Student: How does this starting minibinder sit on its target, a LacI family transcriptional regulator from Bacillaceae?

Target: MLVNRFVPEINNYVILDDVQGAKIATKHLTDLGHQRIAHISGPLYTGTGISRFKGYREGLQEERITFNPSYVQESQYTVESGYVSMQKLLELPTPPTAIFASNIMTCLGAMKAIHDHGLIIPRDISLIGFHDVFFTSTLQPSLTTVKMPLYNMGRESVKKLIATINGEENENGLTISGASIVIRDSTSPPSI

Starting design: SDDDFEDDFSAFSLIIGKALAKLVKKGVSAEKIAKIIASYPDEFHGSILKKLYKNLGGKESPENLKLLEKIKKDLEKLAKKQQ

Backbone model:
Amino acid sequence: MLVNRFVPEINNYVILDDVQGAKIATKHLTDLGHQRIAHISGPLYTGTGISRFKGYREGLQEERITFNPSYVQESQYTVESGYVSMQKLLELPTPPTAIFASNIMTCLGAMKAIHDHGLIIPRDISLIGFHDVFFTSTLQPSLTTVKMPLYNMGRESVKKLIATINGEENENGLTISGASIVIRDSTSPPSI
Amino acid sequence: SDDDFEDDFSAFSLIIGKALAKLVKKGVSAEKIAKIIASYPDEFHGSILKKLYKNLGGKESPENLKLLEKIKKDLEKLAKKQQ
């Protein structure tokens, strides 16, 4: 009888709770009194794009704000695609008053489009981004963000990779919680 | 210490890239490395690959360049399967 000895498949994963993070972003905007809240999403074939869009929808639903598909622009996580997406939102018959952009590069594109349209953040449009990075505090205006627990994600990921090397794989996935908001100058209540 | 990161995004990518480089040096296949990278949020894939490449010696190792290109190909295949 032949006993198969395998190195276990490397299927260990550690993920962020992007649904929760995106819900926190959306509820920050609803807590400020915004009703017309848009989302510039990542690619909706990606796990992060799907999860952040889901959190956006859930945040609206919990505040009884009707989902409006015209307030969603699928983007590609780039400055250039964020610019184009924001431009399209600004050209709607009833433009949004607040934007949840799916990452910081998208925020940079949106900021430029808002500025090129002659508008001021946060007076005319509030903007919140996903992930907090070293320059988000130095932008003008400084950017309100959702801070994900990336250090804890990294630590747990290394533990799983070491376990894999030692043949001690755990097949259960791990979702890292601990998303928080960093309130800065890019969000405010809607204008009158 | 190697804990002086610009931000948590860079820190995460560096930590993972270093760990993956150790796996490569122990003979873990490009396909398995690609599967590990694919398990992380896609917005980190590029930065993880850069840190992996740096920790494998960068341009000074043609063998590692070839391995990195295979990892990138396998990662692209995995991304297409998820669509």
């Amino acid at each position: 009888m032949l006993v198969n000895r395998f190195v276990p498949e490397i299927n260990n994963y550690v993920i962020l709770d992007d649904v929760q993070g995106a819900k926190i972003a959306t509820k920050h905007l609803t807590d400020l009194g915004h009703q017309r809240i848009a989302h510039i999403s990542g690619p909706l074939y990606t796990g992060t794009g799907i999860s952040r869009f889901k959190g956006y929808r859930e945040g609206l639903q919990e505040e009884r704000i009707t989902f409006n598909p015209s307030y969603v622009q699928e983007s590609q996580y780039t400055v250039e695609s964020g610019y184009v997406s924001m431009q399209k939102l600004l050209e709607l018959p009833t433009p949004p008053t607040a934007i949840f952009a799916s990452n910081i590069m998208t925020c940079l594109g949106a900021m430029k489009a808002i500025h090129d349209h002659g508008l001021i953040i946060p007076r005319d449009i509030s903007l919140i981004g996903f992930h907090d990075v070293f320059f988000t505090s130095t932008l003008q205006p400084s950017l309100t963000t959702v801070k994900m627990p990336l250090y804890n994600m990294g630590r747990e990921s290394v533990k799983k990779l070491i376990a894999t090397i030692n043949g001690e794989e755990n097949e259960n996935g791990l979702t890292i919680s601990g998303a928080s908001i960093v309130i800065r100058d890019s969000t405010s209540p809607p204008s009158i | 210490s190697d804990d002086d990161f610009e931000d948590d995004f860079s820190a995460f990518s560096l930590i993972i890239g270093k760990a993956l480089a150790k796996l490569v040096k122990k003979g873990v296949s490009a396909e398995k490395i690609a599967k590990i990278i694919a398990s992380y949020p896609d917005e980190f894939h590029g930065s993880i690959l850069k840190k992996l490449y740096k920790n494998l010696g960068g341009k000074e190792s043609p063998e590692n360049l070839k391995l990195l290109e295979k990892i990138k190909k396998d990662l692209e295949k995995l991304a297409k399967k998820q669509q």

Tutor: Every structure and binding effect here is computed rather than measured. The binder's first helix lies along the target helix spanning Leu150 to Ile165, and its third meets target Arg52 and His131. Each mutant alters the reference, meaning the best binder so far.

Student: Binder Phe9 and Phe44 both touch target Leu150, and Phe44 also meets His131. Would Phe9 to Asn with Phe44 to Thr change binding?

Tutor: Yes, it is predicted to weaken, with no reliable placement. Small polar groups probably cannot replace the aromatic packing, though neither mutation is isolated.

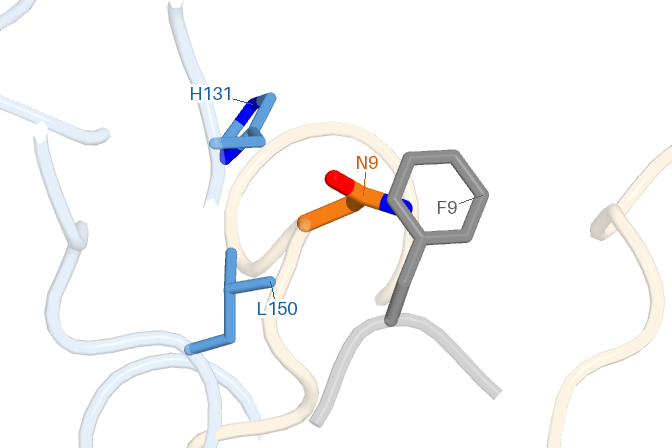
Phe9 to Asn overlaid on the reference pose near target His131 and Leu150, with the old side chain gray, the new orange and target residues blue. Dashes in these pictures mark polar contacts in a single prediction; the description keeps to bonds found in a majority of the models.

Student: Binder Lys26 grazes target Ile165, and loop residue Tyr40 rests on target Met153 and Ser157. How do Lys26 to Trp and Tyr40 to Val affect the bound state?

Tutor: The modelled complex is destabilised and its arrangement uncertain. Either added bulk or lost packing could be responsible.

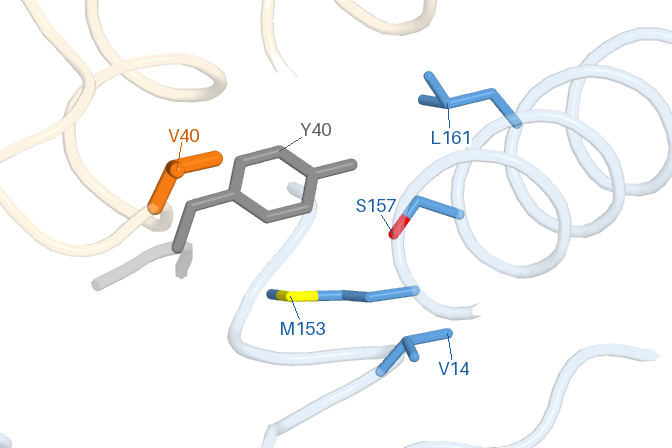
Tyr40 to Val near target Met153 and Ser157.

Student: Binder Pro41, in that loop, touches target Thr48. True or false: Pro41 to Tyr would outperform the reference.

Tutor: False, it is expected to underperform, without a dependable pose. The loop may need proline's rigidity or compactness.

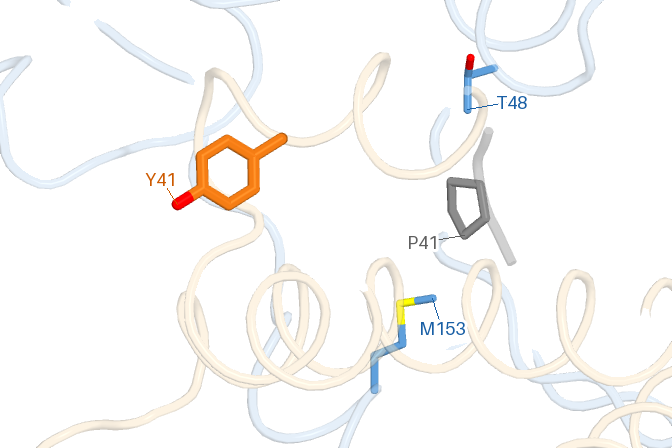
Pro41 to Tyr overlaid on the reference pose near target Thr48 and Met153.

Student: What's the outcome of Tyr40 to Asp, replacing the ring against target Met153 and Ser157?

Tutor: A predicted reduction in binding, with no clear docking. A charge is probably costly beside the nonpolar methionine.

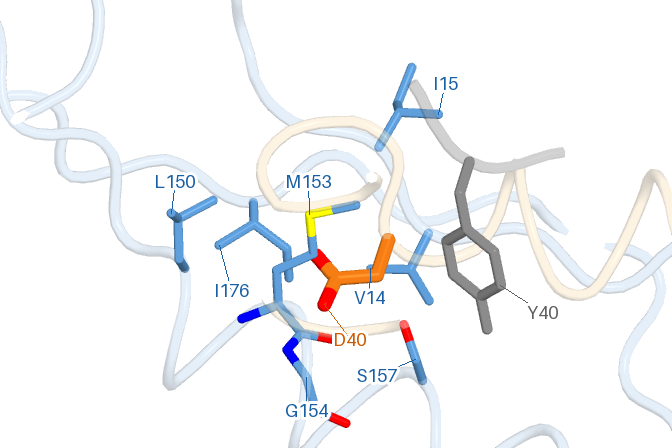
Tyr40 to Asp overlaid on the reference pose near target Met153 and Ser157.

Student: Ser39, in the binder's second helix, contacts target Tyr13. Would Ser39 to Ala bind any differently?

Tutor: Yes, more weakly in the prediction. The hydroxyl may matter, but the pose is too uncertain to explain the loss.

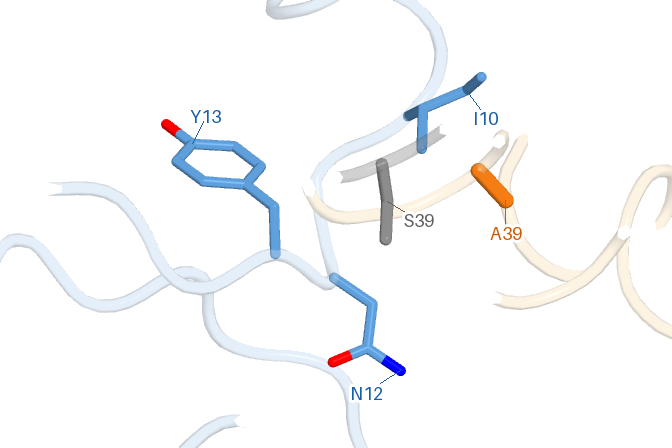
Ser39 to Ala near target Asn12 and Tyr13.

Student: Binder Glu43 forms a salt bridge with target Arg52 and a hydrogen bond with His131. How would you characterise the impact of Glu43 to Phe?

Tutor: The computed bound state is destabilised and poorly defined, plausibly because phenylalanine can supply neither polar interaction.

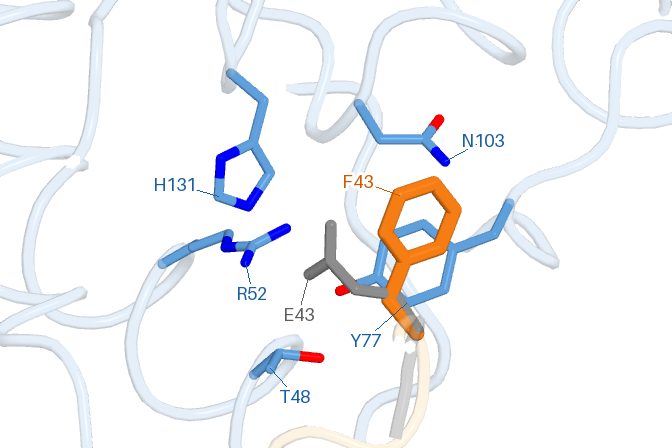
Glu43 to Phe overlaid on the reference pose near target Arg52 and His131.

Student: Ile36, in the binder's second helix, leans on target Leu161. True or false: Ile36 to Ala would beat the reference.

Tutor: False, a tie is predicted, so the reference stays. Alanine only brushes target Ile10 and Leu161, but a new salt bridge from binder Lys35 to target Glu9 may compensate.

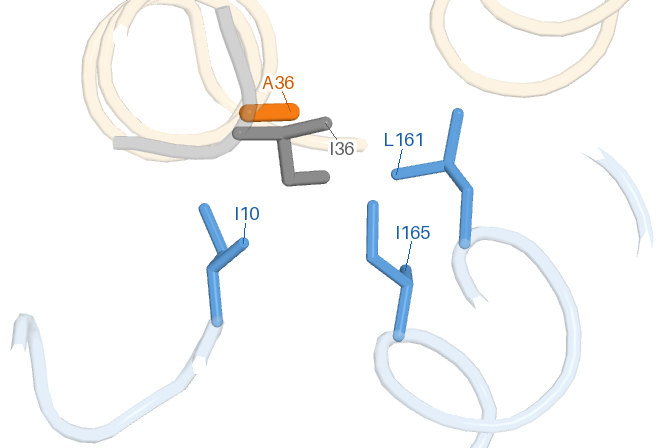
Ile36 to Ala near target Ile10 and Leu161.

Student: Ile16, in the binder's first helix, skims target Gly154, Ser157 and Val158. What comes of Ile16 to Val?

Tutor: No meaningful shift in predicted binding, and it is not kept. Valine skims the same residues, suggesting the extra carbon contributes little.

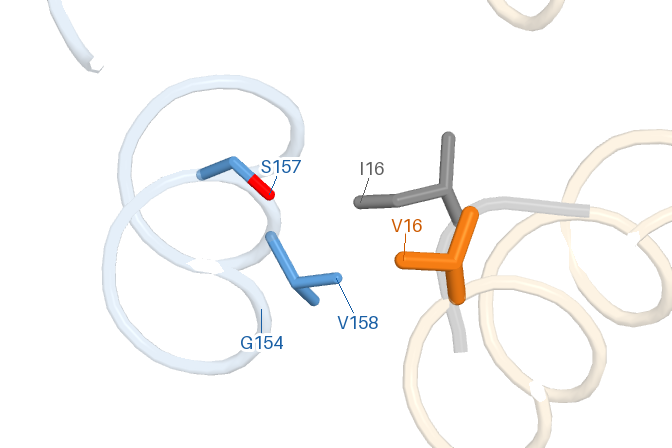
Ile16 to Val near target Gly154, Ser157 and Val158.

Student: Would Tyr40 to Gln, at the contact with target Met153 and Ser157, alter binding?

Tutor: No, essentially no change is predicted, and tyrosine stays. Glutamine touches both only lightly, while binder Phe9 gains target His131 and binder Pro41 leaves target Thr48. A long, neutral side chain seems tolerable where short, charged aspartate is not.

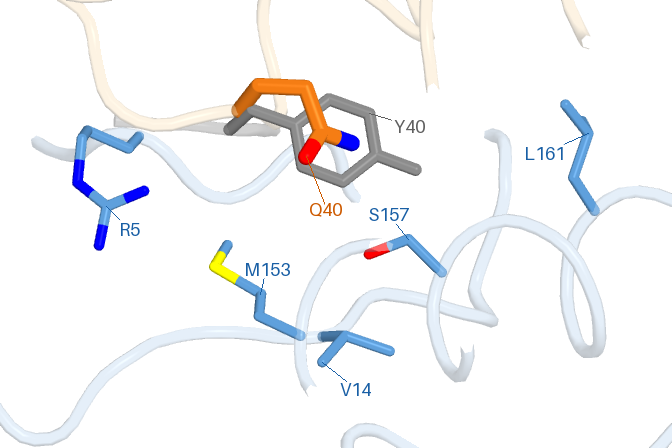
Tyr40 to Gln near target Met153 and Ser157.

Student: Leu23, in the binder's first helix, meets target Ile165. What does Leu23 to Met do to the bound state?

Tutor: It is predicted to be stabilised, and this mutant becomes the reference. Methionine reaches target Thr164 as well as Ile165. The pose shifts, bringing binder Phe9, Phe12 and Ile16 against target His131, Ser157 and Leu161 respectively, while the Thr48 contact goes. The longer, flexible side chain may help the whole helix settle.

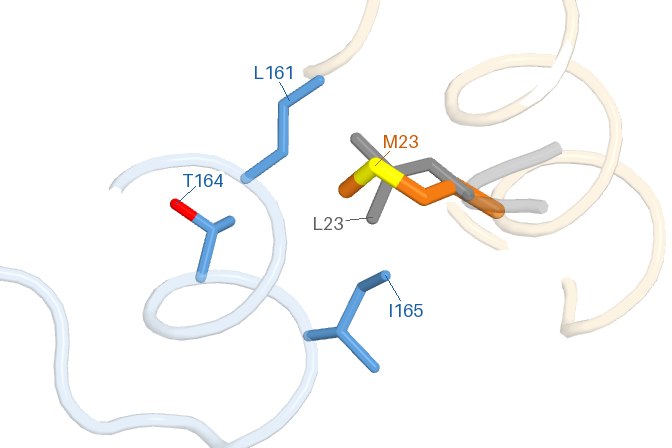
Leu23 to Met near target Thr164 and Ile165.

Student: Binder Glu6 touches target Phe134, and binder Phe12 covers target Met153, Gly154 and Ser157. True or false: Glu6 to Asp with Phe12 to Pro would outperform the reference.

Tutor: False, predicted binding is far weaker, with no trustworthy pose. Proline removes the aromatic ring and probably disrupts the first helix, though the shorter loop aspartate could contribute.

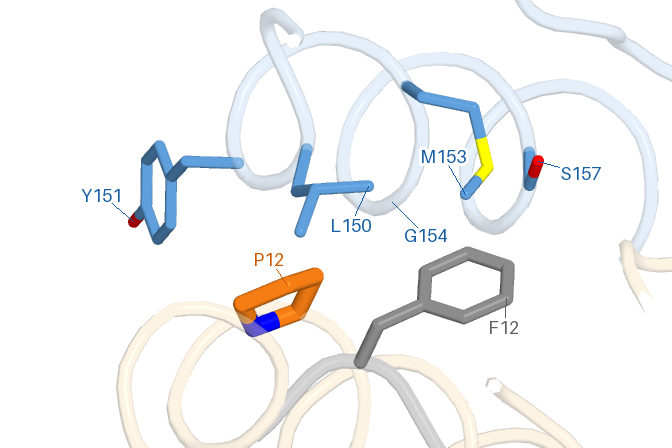
Phe12 to Pro near target Met153, Gly154 and Ser157.

Student: Binder Ser39 now touches target Asn12 and shares a backbone hydrogen bond with target Val14. What's the outcome of Ser39 to Thr?

Tutor: A reduction in computed binding. Threonine merely grazes Val14, and the pose moves. The binder's first helix gains some contacts but loses one with target Ser157, while its Tyr40 and Pro41 leave target Val14 and Ile15. The added methyl may fit this arrangement poorly.

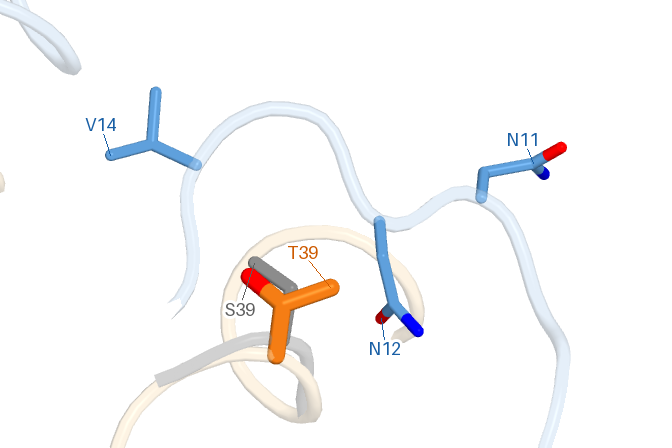
Ser39 to Thr near target Asn12 and Val14, with the old binder overlaid on the new pose.

Student: The binder's own Ile15, in its first helix, hardly reaches target Val158. Would Ile15 to Met bind differently?

Tutor: Yes, far more strongly by prediction, making it the reference. Methionine lies against target Tyr151 and Gly154, probably filling space left by glycine's missing side chain. As the pose shifts, binder Ala19 and Met23 gain target Leu161, and binder Phe12 trades target Ser157 for Leu150.

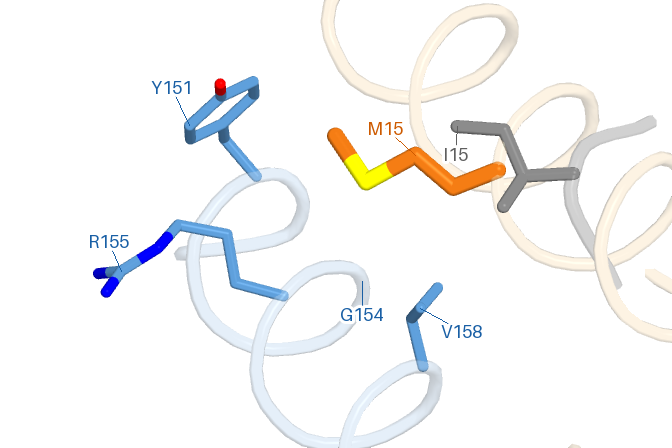
Ile15 to Met near target Tyr151, Gly154 and Val158.

Student: Binder loop residue Asp7 sits on target Val133 and Phe134, hydrogen bonding to the latter's backbone, while binder Ile16 still skims the target helix. How do Asp7 to Ser and Ile16 to Val affect the complex?

Tutor: The modelled complex is greatly destabilised. Serine holds no lasting contact, and valine just brushes target Ser157 and Leu161. Since Ile16 to Val is neutral in the starting design, suspicion falls on losing the aspartate anchor, though the background differs.

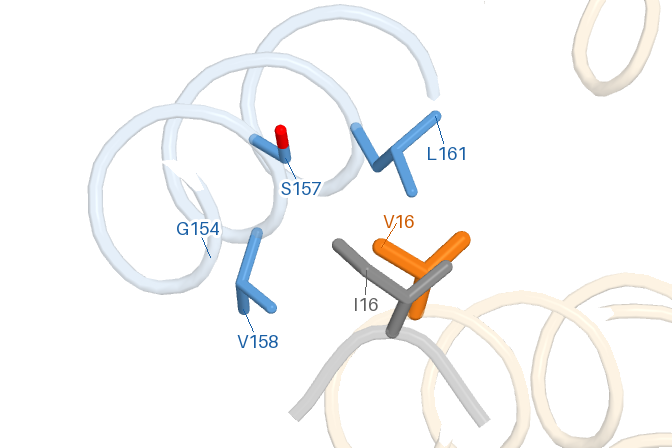
Ile16 to Val near target Ser157 and Leu161.

Student: True or false: Glu43 to Thr, replacing the partner of target Arg52 and His131, would beat the reference.

Tutor: False, it is expected to bind far more weakly. Threonine scarcely reaches His131, and the salt bridge is gone. Together with the phenylalanine mutant, this suggests the site needs glutamate's charge and reach.

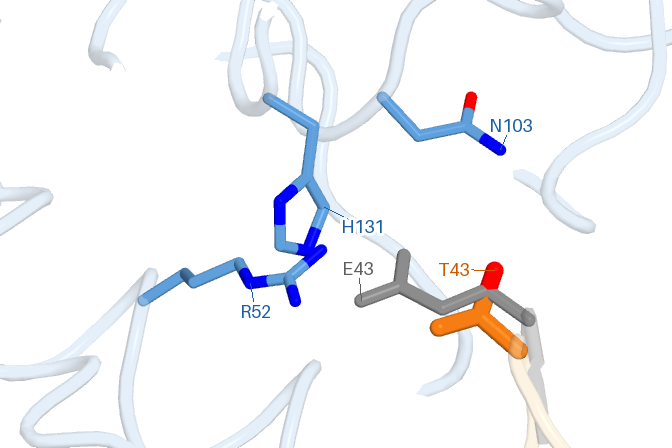
Glu43 to Thr near target Arg52 and His131.

Student: Binder Lys22 grazes target Ile165, while binder Ala38 has no consistent partner. What follows from Lys22 to Leu with Ala38 to Ser?

Tutor: No meaningful predicted shift, so neither is kept. Leucine settles against Ile165 and serine brushes target Arg5, contacts that apparently add little overall.

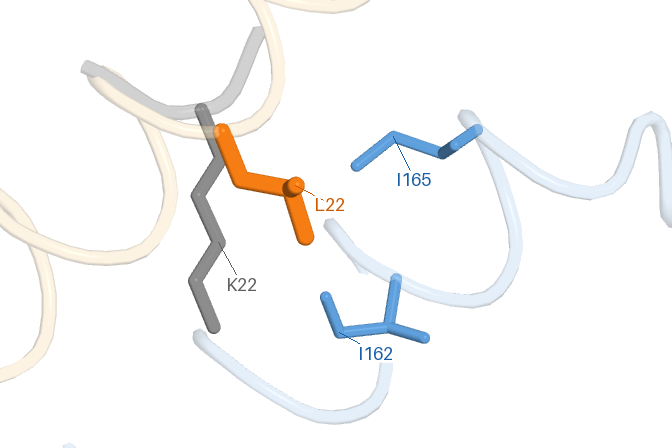
Lys22 to Leu near target Ile162 and Ile165.

Student: Binder Pro41 is back against target Thr48 in this reference. Would Pro41 to Phe change binding?

Tutor: Yes, it is predicted to be far weaker, with no convincing placement. As with tyrosine, a bulky ring may crowd the site or cost the loop its shape.

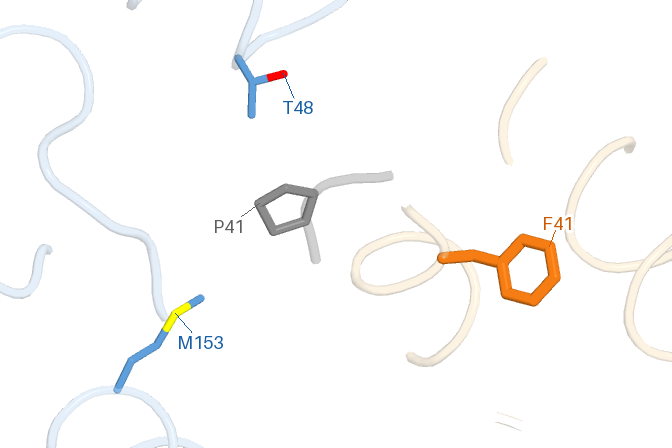
Pro41 to Phe overlaid on the reference pose near target Thr48 and Met153.

Student: Binder Phe9 now contacts target Val133 and Leu150, while binder Ser39 has no stable contact. How would you characterise Phe9 to Ala with Ser39 to Thr?

Tutor: The computed bound state is stabilised, and both are kept. Alanine only grazes those partners, while threonine nestles against target Val7 and Ile10. Binder Met15 gains target Val158, though binder Glu43 loses its hydrogen bond to target His131. Threonine alone is unfavourable in the earlier pose, so its fit may depend on the changed surroundings. Neither mutation can take sole credit.

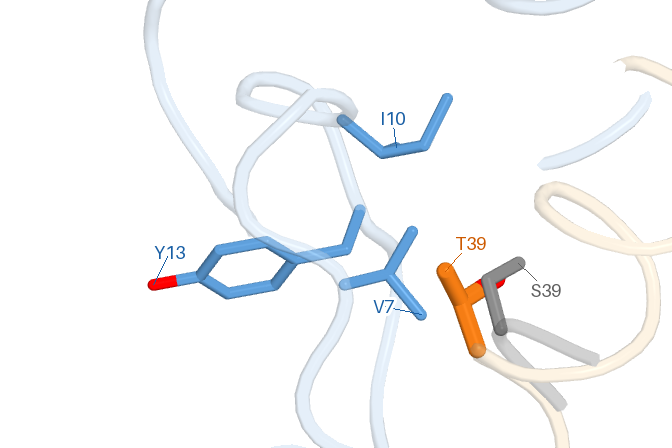
Ser39 to Thr near target Val7, Ile10 and Tyr13.

Student: Which design is best overall?

Tutor: The one carrying Phe9 to Ala, Ile15 to Met, Leu23 to Met and Ser39 to Thr. It has a confidently modelled interface and is predicted to bind far better than the start.

Final design: SDDDFEDDASAFSLMIGKALAKMVKKGVSAEKIAKIIATYPDEFHGSILKKLYKNLGGKESPENLKLLEKIKKDLEKLAKKQQ

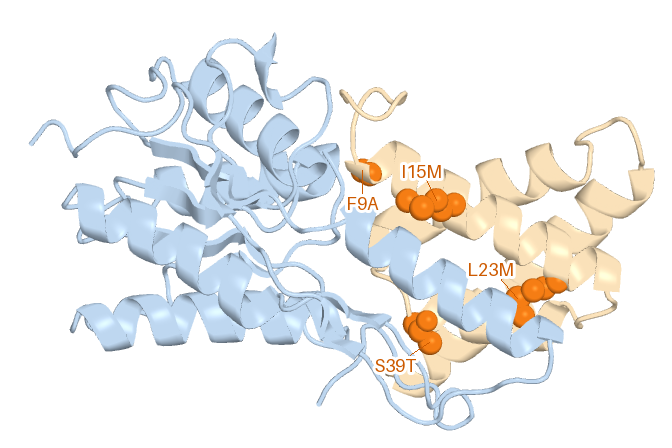
The final complex, with the target pale blue, the binder pale orange and side chains that differ from the start as orange spheres.

Student: What does this target want from a binder?

Tutor: The predictions favour a nonpolar face along the target helix from Leu150 to Ile165, with binder Phe12 and flexible methionines at positions 15 and 23. They also favour acidic anchors: binder Glu43 against target Arg52, and probably binder Asp7 at the backbone of target Phe134. In the binder's loop, they prefer proline at 41 and tyrosine or glutamine at 40. Threonine at 39 is favoured only in the design that also has Ala9 and Met15.

They argue against aspartate at 40, aromatic rings at 41, losing the charge at 43, making both 9 and 44 small and polar, and probably proline within the first helix.